Mutations in a minibinder against a bacterial heme-binding protein

The target is a heme-binding protein from bacteria.

Target sequence: MYRRTTRELPFASLSPELSQAISAHADSRQIVLSQPRVWVTHSENPPATGFFGKLFGSRANSADPDTEHDTVLVLHPTHVLVATSGAKRGTSVLSVPLMQASVTRGNSIAARLGGPMASDDGLTISGFPGEHGRPGTYFVGLGPEAASADCARAVEAAIVAVKNGP

Starting binder sequence: GPDTNFDLTVMLIRVLMRYEERNPPKPITPDSSPLDKQKDSVRKSATQLYLANKSGYLITMDMAEKLQAQLEDFLKNAGFTMEDFLN

The two are predicted to dock like this:
């Protein structure tokens, strides 16, 4: 459904818009970024295929206003930060303490709903601050690259490390 | 039990899928029954929530609970409870 590619790269390699937004968010939460691990997923929302796509020009994911967007996961020793950036949606940043986070890999239930999303892979991270102080859930899409498996393992290991203590 | 809004959402989708296994959906037309239209609305709400999540929007507990209320109301009108479709 989405065409996703995932790369691990240094924080300094992020675009100025992304690095500034992530740093501003981290500063506001007193999170000191010191060479954190960073993964970027580029996601392309292709035109819907078949008759309906030709008739209305819909994208494969009709809830996404952008033809493409970037998702950045920043792994700090005690927090995970996630940013998304697209031409229409703009740039947004969220974070959650790893002590309060939970993560699930994959989307096996989605296959039963059918449609173009059925094989889309990623990390579902819960614990983000939501409406009225209640937690929310955020999906970080991952491409088929080895970097995606590294990202998933690193996030899972960091959560385990924080919750098990020193 | 489901302690996160993601786990709640997954459970609600599972309940809907199990209902549809017993009651295969048909295309909705203007002549469809109010109950069939209500079920179709619940399915569309669940699908939209899932697609928004997959595009990188935050899904909140309030959104999951709204879907829960819609599904529970449909099941009540259909003569069922959530427990009828839970494992």
């Amino acid at each position: 459904m989405y065409r996703r590619t995932t790369r691990e790269l240094p924080f300094a390699s992020l675009s100025p818009e992304l690095s500034q937004a992530i740093s501003a968010h981290a500063d506001s939460r007193q999170i000191v970024l010191s060479q954190p691990r960073v993964w970027v997923t580029h996601s392309e929302n292709p035109p819907a295929t078949g008759f309906f796509g030709k008739l209305f020009g819909s994208r494969a994911n009709s809830a996404d206003p952008d033809t493409e967007h970037d998702t950045v996961l920043v792994l700090h020793p005690t927090h995970v930060l996630v940013a998304t950036s697209g031409a229409k949606r703009g740039t947004s940043v969220l974070s959650v303490p790893l002590m309060q986070a939970s993560v699930t890999r994959g989307n096996s239930i989605a296959a039963r709903l059918g449609g173009p999303m059925a094989s889309d892979d990623g990390l579902t991270i819960s614990g983000f601050p939501g409406e009225h102080g209640r937690p929310g859930t955020y999906f970080v899409g991952l491409g088929p690259e080895a970097a995606s498996a590294d990202c998933a393992r690193a996030v899972e290991a960091a959560i385990v490390a924080v919750k098990n203590g020193p | 039990g489901p302690d996160t809004n993601f786990d709640l959402t997954v459970m609600l989708i599972r309940v809907l899928m199990r209902y549809e296994e017993r009651n295969p959906p048909k295309p909705i037309t203007p002549d469809s029954s109010p109950l069939d239209k209500q079920k179709d609305s619940v399915r569309k709400s669940a699908t939209q929530l899932y697609l928004a999540n997959k595009s990188g929007y935050l899904i909140t507990m309030d959104m999951a609970e709204k879907l829960q209320a819609q599904l529970e109301d449909f099941l009540k009108n259909a003569g069922f409870t959530m427990e009828d479709f839970l494992n």

Every structure and outcome here is a computed prediction, and none comes from an experiment.

Round 1. Gain, loss or no change from the binder mutation Thr60Arg? Result: A predicted loss. Thr60 sits in a binder loop against target Glu131. Arginine might seem a good partner for that acid, but its position cannot be modelled reliably, so the contacts leave the loss unexplained. The starting sequence remains the working design.

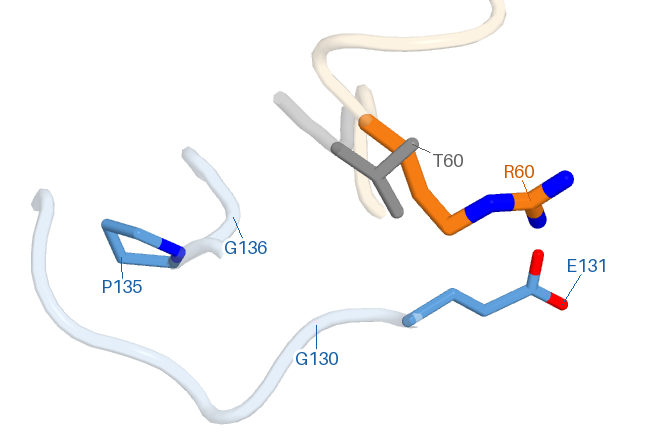
Thr60Arg, with the old side chain gray, the new one orange, and target Gly130, Glu131, Pro135 and Gly136 blue. These views use one predicted model apiece and draw its polar contacts as dashes; the description keeps to bonds found in a majority of the models.

Round 2. Is Asn53Leu predicted to strengthen or weaken binding? Result: Predicted to strengthen it. In the binder's second helix, Asn53 only grazes target Thr137, Tyr138 and Phe139, whereas leucine rests against all three. A nonpolar side chain probably suits this partly aromatic strand better than an amide. Although binder Ile13 loses contact with target Ile109, Leu53 joins the working design.

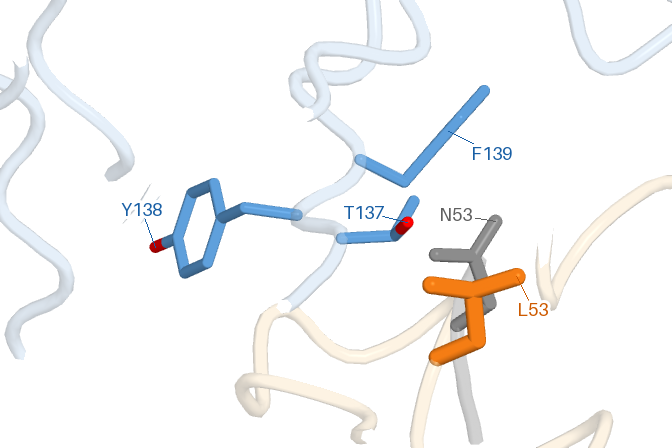
Asn53Leu beside target Thr137, Tyr138 and Phe139.

Round 3. Is the Asp62Lys variant expected to keep, gain or lose binding? Result: Likely to lose binding. Asp62, in the third helix, forms a hydrogen bond with target His132 and a salt bridge with target Arg134. Lysine gives up both and touches only target Glu131. Those bonds apparently outweigh any repulsion between aspartate and Glu131, and Asp62 stays.

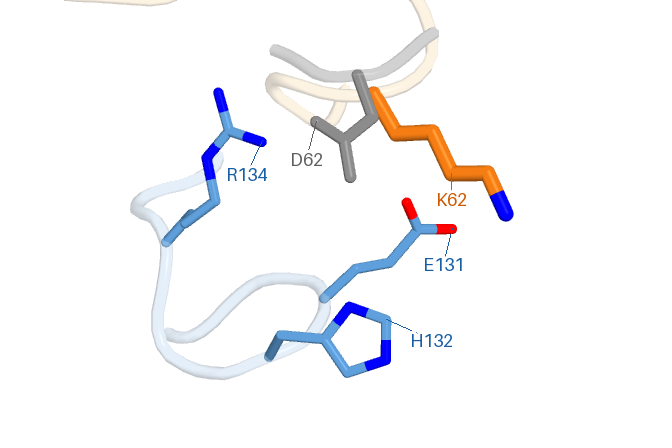
Asp62Lys with target Glu131, His132 and Arg134.

Round 4. Gain, loss or no change from Leu51Asp? Result: A predicted loss. Leu51, in the second helix, lies against target Phe56 and Asn61, and its backbone hydrogen-bonds to Asn61. Aspartate keeps the Asn61 interactions but loses Phe56, probably giving up a nonpolar contact for nothing in return. Leucine stays.

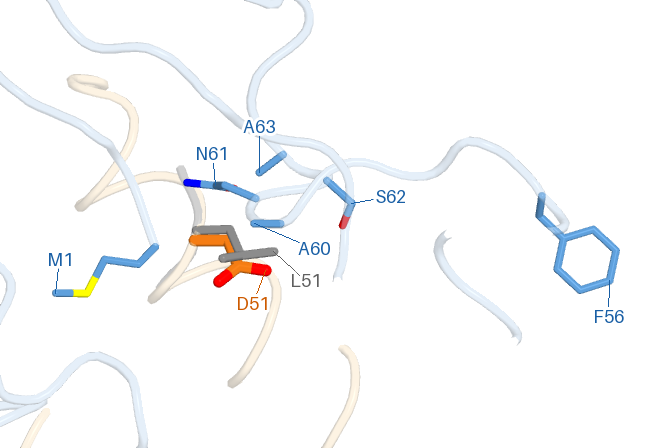
Leu51Asp near target Phe56 and Asn61.

Round 5. Is Leu58Val predicted to strengthen or weaken binding? Result: Predicted to weaken it. From the loop after the second helix, Leu58 reaches target Leu94, Phe128, Gly136 and Thr137. Valine picks up target Tyr138 but loses Phe128 and Thr137, suggesting that this site needs the right shape as well as a hydrophobic group. Leu58 is retained.

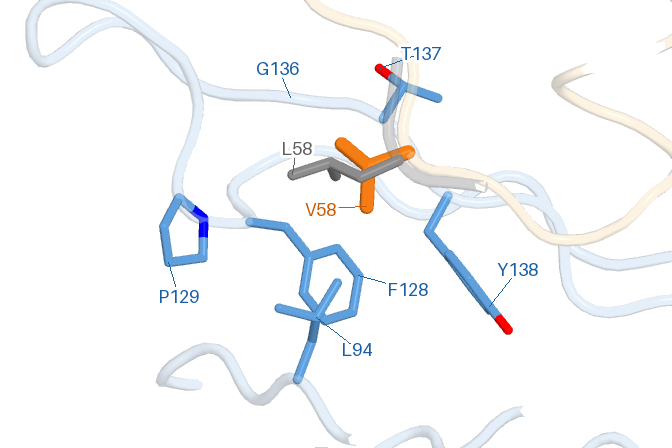
Leu58Val among target Leu94, Phe128, Thr137 and Tyr138.

Round 6. Should we expect Arg14Lys to keep, gain or lose binding? Result: Likely to keep it. Arg14, in the first helix, lies near the similarly positive target Arg112, while lysine finds no lasting partner. Neither appears to contribute much, and the working design keeps arginine.

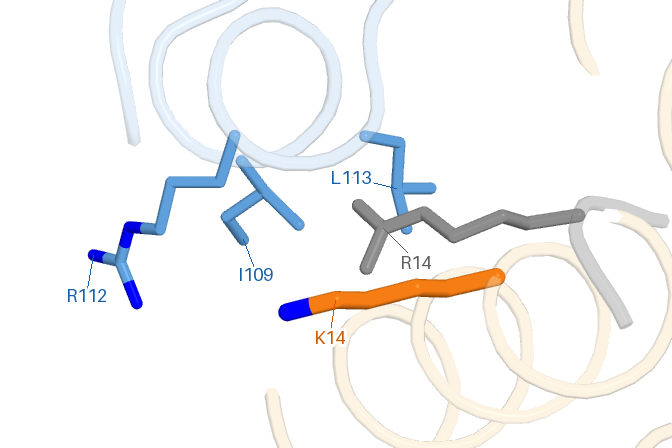
Arg14Lys with target Ile109, Arg112 and Leu113.

Round 7. Gain, loss or no change from Lys54Arg? Result: A predicted loss. At this second-helix position, both residues touch target Phe139, hydrogen-bond to target Arg4 and Asp120, and form a salt bridge with Asp120. Arginine also leans against Asp120 but loses lysine's contacts with target Met1 and Met117. Its broader tip may fit less well despite the conserved charge. Lys54 stays.

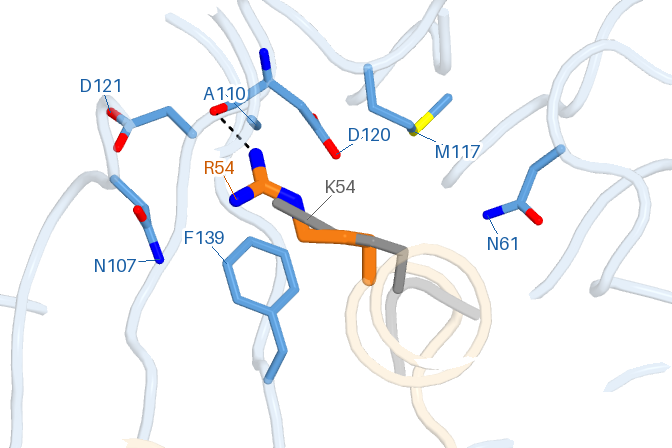
Lys54Arg beside target Met117, Asp120 and Phe139.

Round 8. Is Leu51Asn predicted to strengthen or weaken binding? Result: Predicted to weaken it. Like aspartate, asparagine holds on to target Asn61 but loses target Phe56 and adds no new partner. Since it is neutral, charge alone is unlikely to explain why these short polar side chains fare poorly. The mutation is dropped.

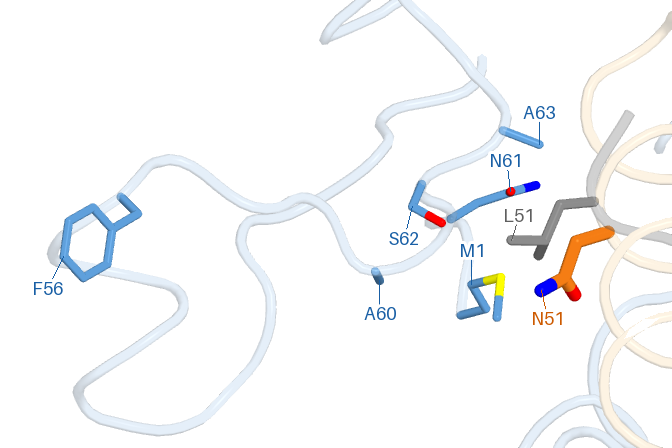
Leu51Asn near target Phe56 and Asn61.

Round 9. Is the Tyr50Val variant expected to keep, gain or lose binding? Result: Likely to gain binding. Tyr50, in the second helix, rests on target Ala110 and Met117, while valine only brushes target Ala110 and Leu113. Elsewhere, binder Asp7 replaces Asn5 in bonding to target Thr137, and contacts with target Thr124 and Tyr138 are lost. The ring may have crowded the interface, but the contacts do not clearly explain the gain. Val50 is carried forward.

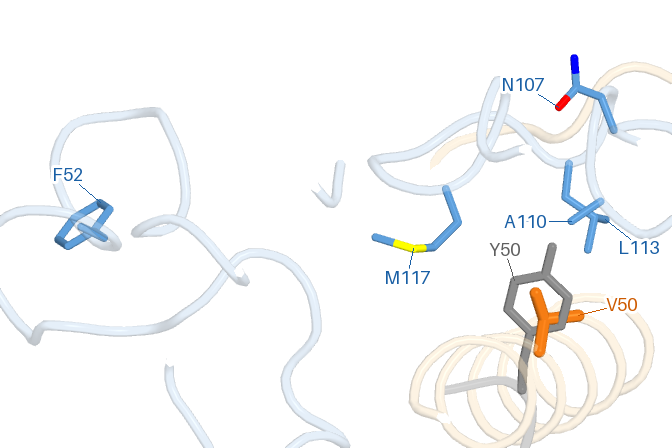
Tyr50Val with target Ala110, Leu113 and Met117.

Round 10. Gain, loss or no change from Leu16Pro? Result: A large predicted loss. Leu16 touches target Leu113, a contact that proline does not maintain, and contacts near the binder's N-terminus rearrange. Proline lacks the backbone hydrogen needed for bonding within a helix, so it probably distorts the first helix. Leu16 stays.

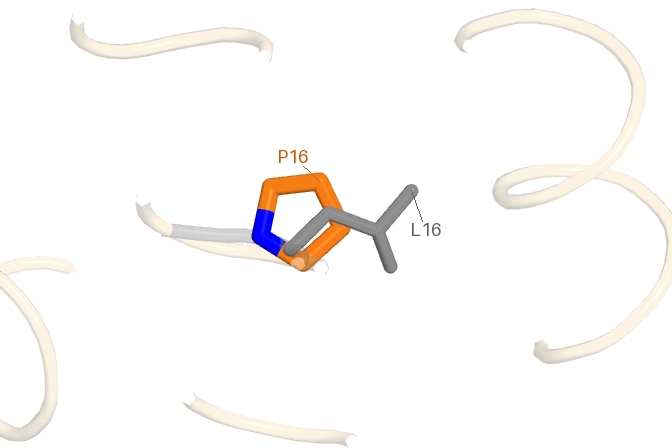
Leu16Pro, with the old binder overlaid on the new pose and no target residue near enough to draw.

Round 11. Is Lys54Gln predicted to strengthen or weaken binding? Result: Neither; predicted binding stays about the same. Glutamine retains contact with target Arg4, Asp120 and Phe139, and hydrogen-bonds to the backbone of target Met117 instead of Asp120. Some first-helix contacts shift too. Positive charge seems dispensable here, while reaching Met117, which arginine fails to do, may matter more. The working design keeps lysine.

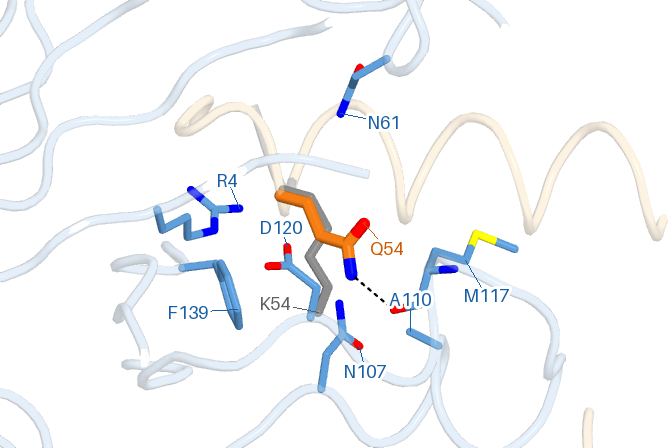
Lys54Gln among target Arg4, Met117, Asp120 and Phe139.

Round 12. Should we expect Leu58Trp to keep, gain or lose binding? Result: Likely to lose binding, by a wide margin. Tryptophan still meets target Leu94 but trades target Gly136 and Thr137 for Tyr138, and contacts shift in the first two binder helices. Its double ring is probably too bulky for a site where valine seems too short. Leu58 remains.

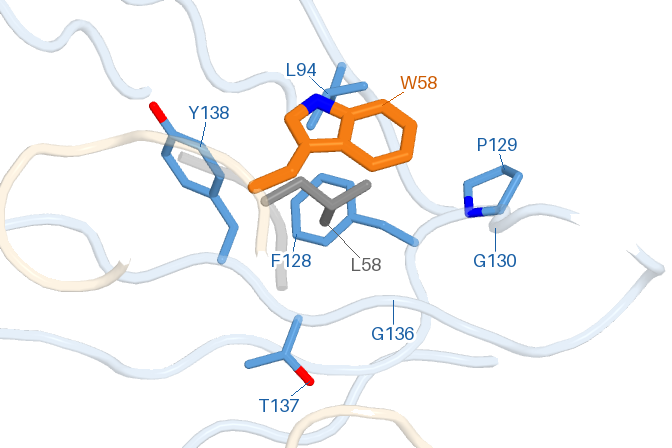
Leu58Trp among target Leu94, Gly136, Thr137 and Tyr138.

Round 13. Gain, loss or no change from Ser55Ala? Result: A predicted gain. At the end of the second helix, either residue touches target Asp64 and bonds through its backbone to target Arg89, so local contacts offer no explanation. Alanine's greater preference for helices may help. Farther away, binder Thr4 meets target Ser126, and binder Asn5 touches target Gly136 and takes back the Thr137 bond from binder Asp7. Ala55 enters the working design.

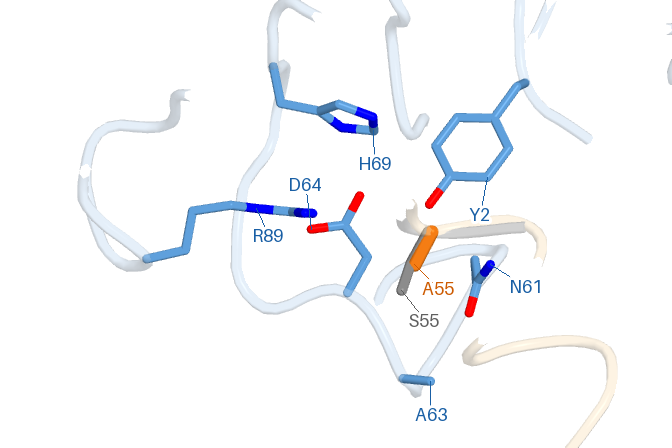
Ser55Ala beside target Asp64 and Arg89.

Round 14. Is Asn5Pro predicted to strengthen or weaken binding? Result: Predicted to strengthen it. Asn5 touches target Gly136 and hydrogen-bonds to target Thr137. Proline lies along both of these and target Pro135, while the backbone of binder Phe6 now bonds to Thr137. Unlike position 16, this site begins the first helix, where a rigid ring can probably add contact without disrupting the fold. Pro5 is kept.

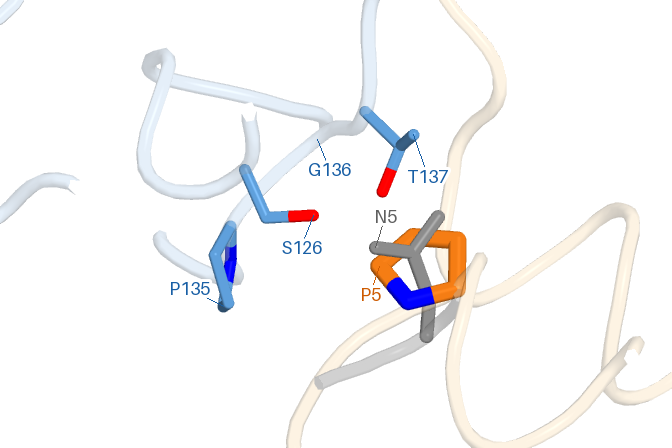
Asn5Pro with target Pro135, Gly136 and Thr137.

Round 15. Is the Leu51Gln variant expected to keep, gain or lose binding? Result: Likely to keep it. In the current working design, Leu51 contacts only target Asn61. Glutamine preserves this and adds hydrogen bonds to target Ser62 and the backbone of target Ala60, though binder Val50 loses target Ala110. These bonds, which the shorter aspartate and asparagine do not make, may offset the cost of replacing leucine. Leu51 stays.

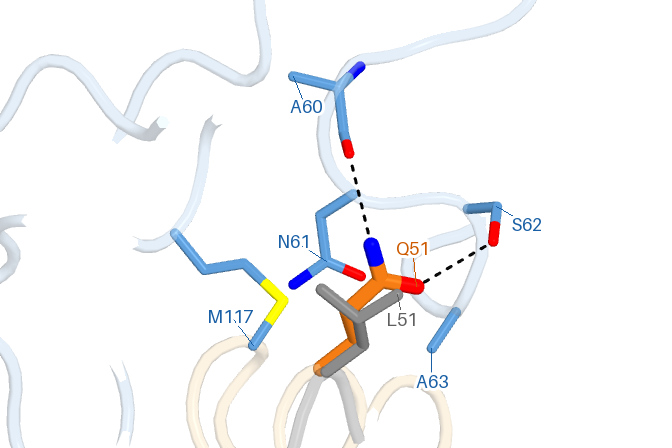
Leu51Gln beside target Ala60, Asn61 and Ser62.

The best design overall carries Asn5Pro, Tyr50Val, Asn53Leu and Ser55Ala. It is predicted to bind far better than the start, and its interface is modelled with confidence.

Final binder sequence: GPDTPFDLTVMLIRVLMRYEERNPPKPITPDSSPLDKQKDSVRKSATQLVLALKAGYLITMDMAEKLQAQLEDFLKNAGFTMEDFLN

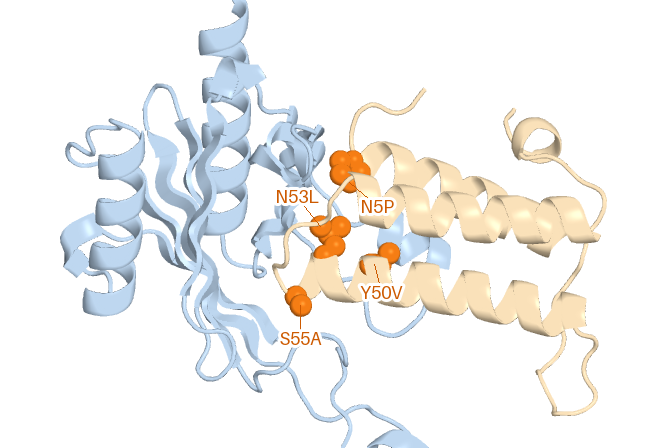
The whole final complex, with the target pale blue, the binder pale orange and the side chains that differ from the start as orange spheres.

What does this target want from a binder? The predictions favor nonpolar side chains of suitable size along the target strand from Pro135 to Phe139: proline at binder position 5 and leucine at 53 and 58, with Leu58 also reaching target Leu94 and Phe128. Backbone hydrogen bonds from binder Phe6 and Ile59 to target Thr137 accompany this packing. Nearby, aspartate is favored at binder position 62, facing target His132 and Arg134.

In the binder's second helix, the predictions prefer the smaller valine at 50 and alanine at 55. They accept leucine or glutamine at 51, and lysine or glutamine at 54. They argue against short polar residues at 51, arginine at 54 or 60, lysine at 62 and valine at 58, and most strongly against tryptophan at 58 or a proline within the first helix at 16.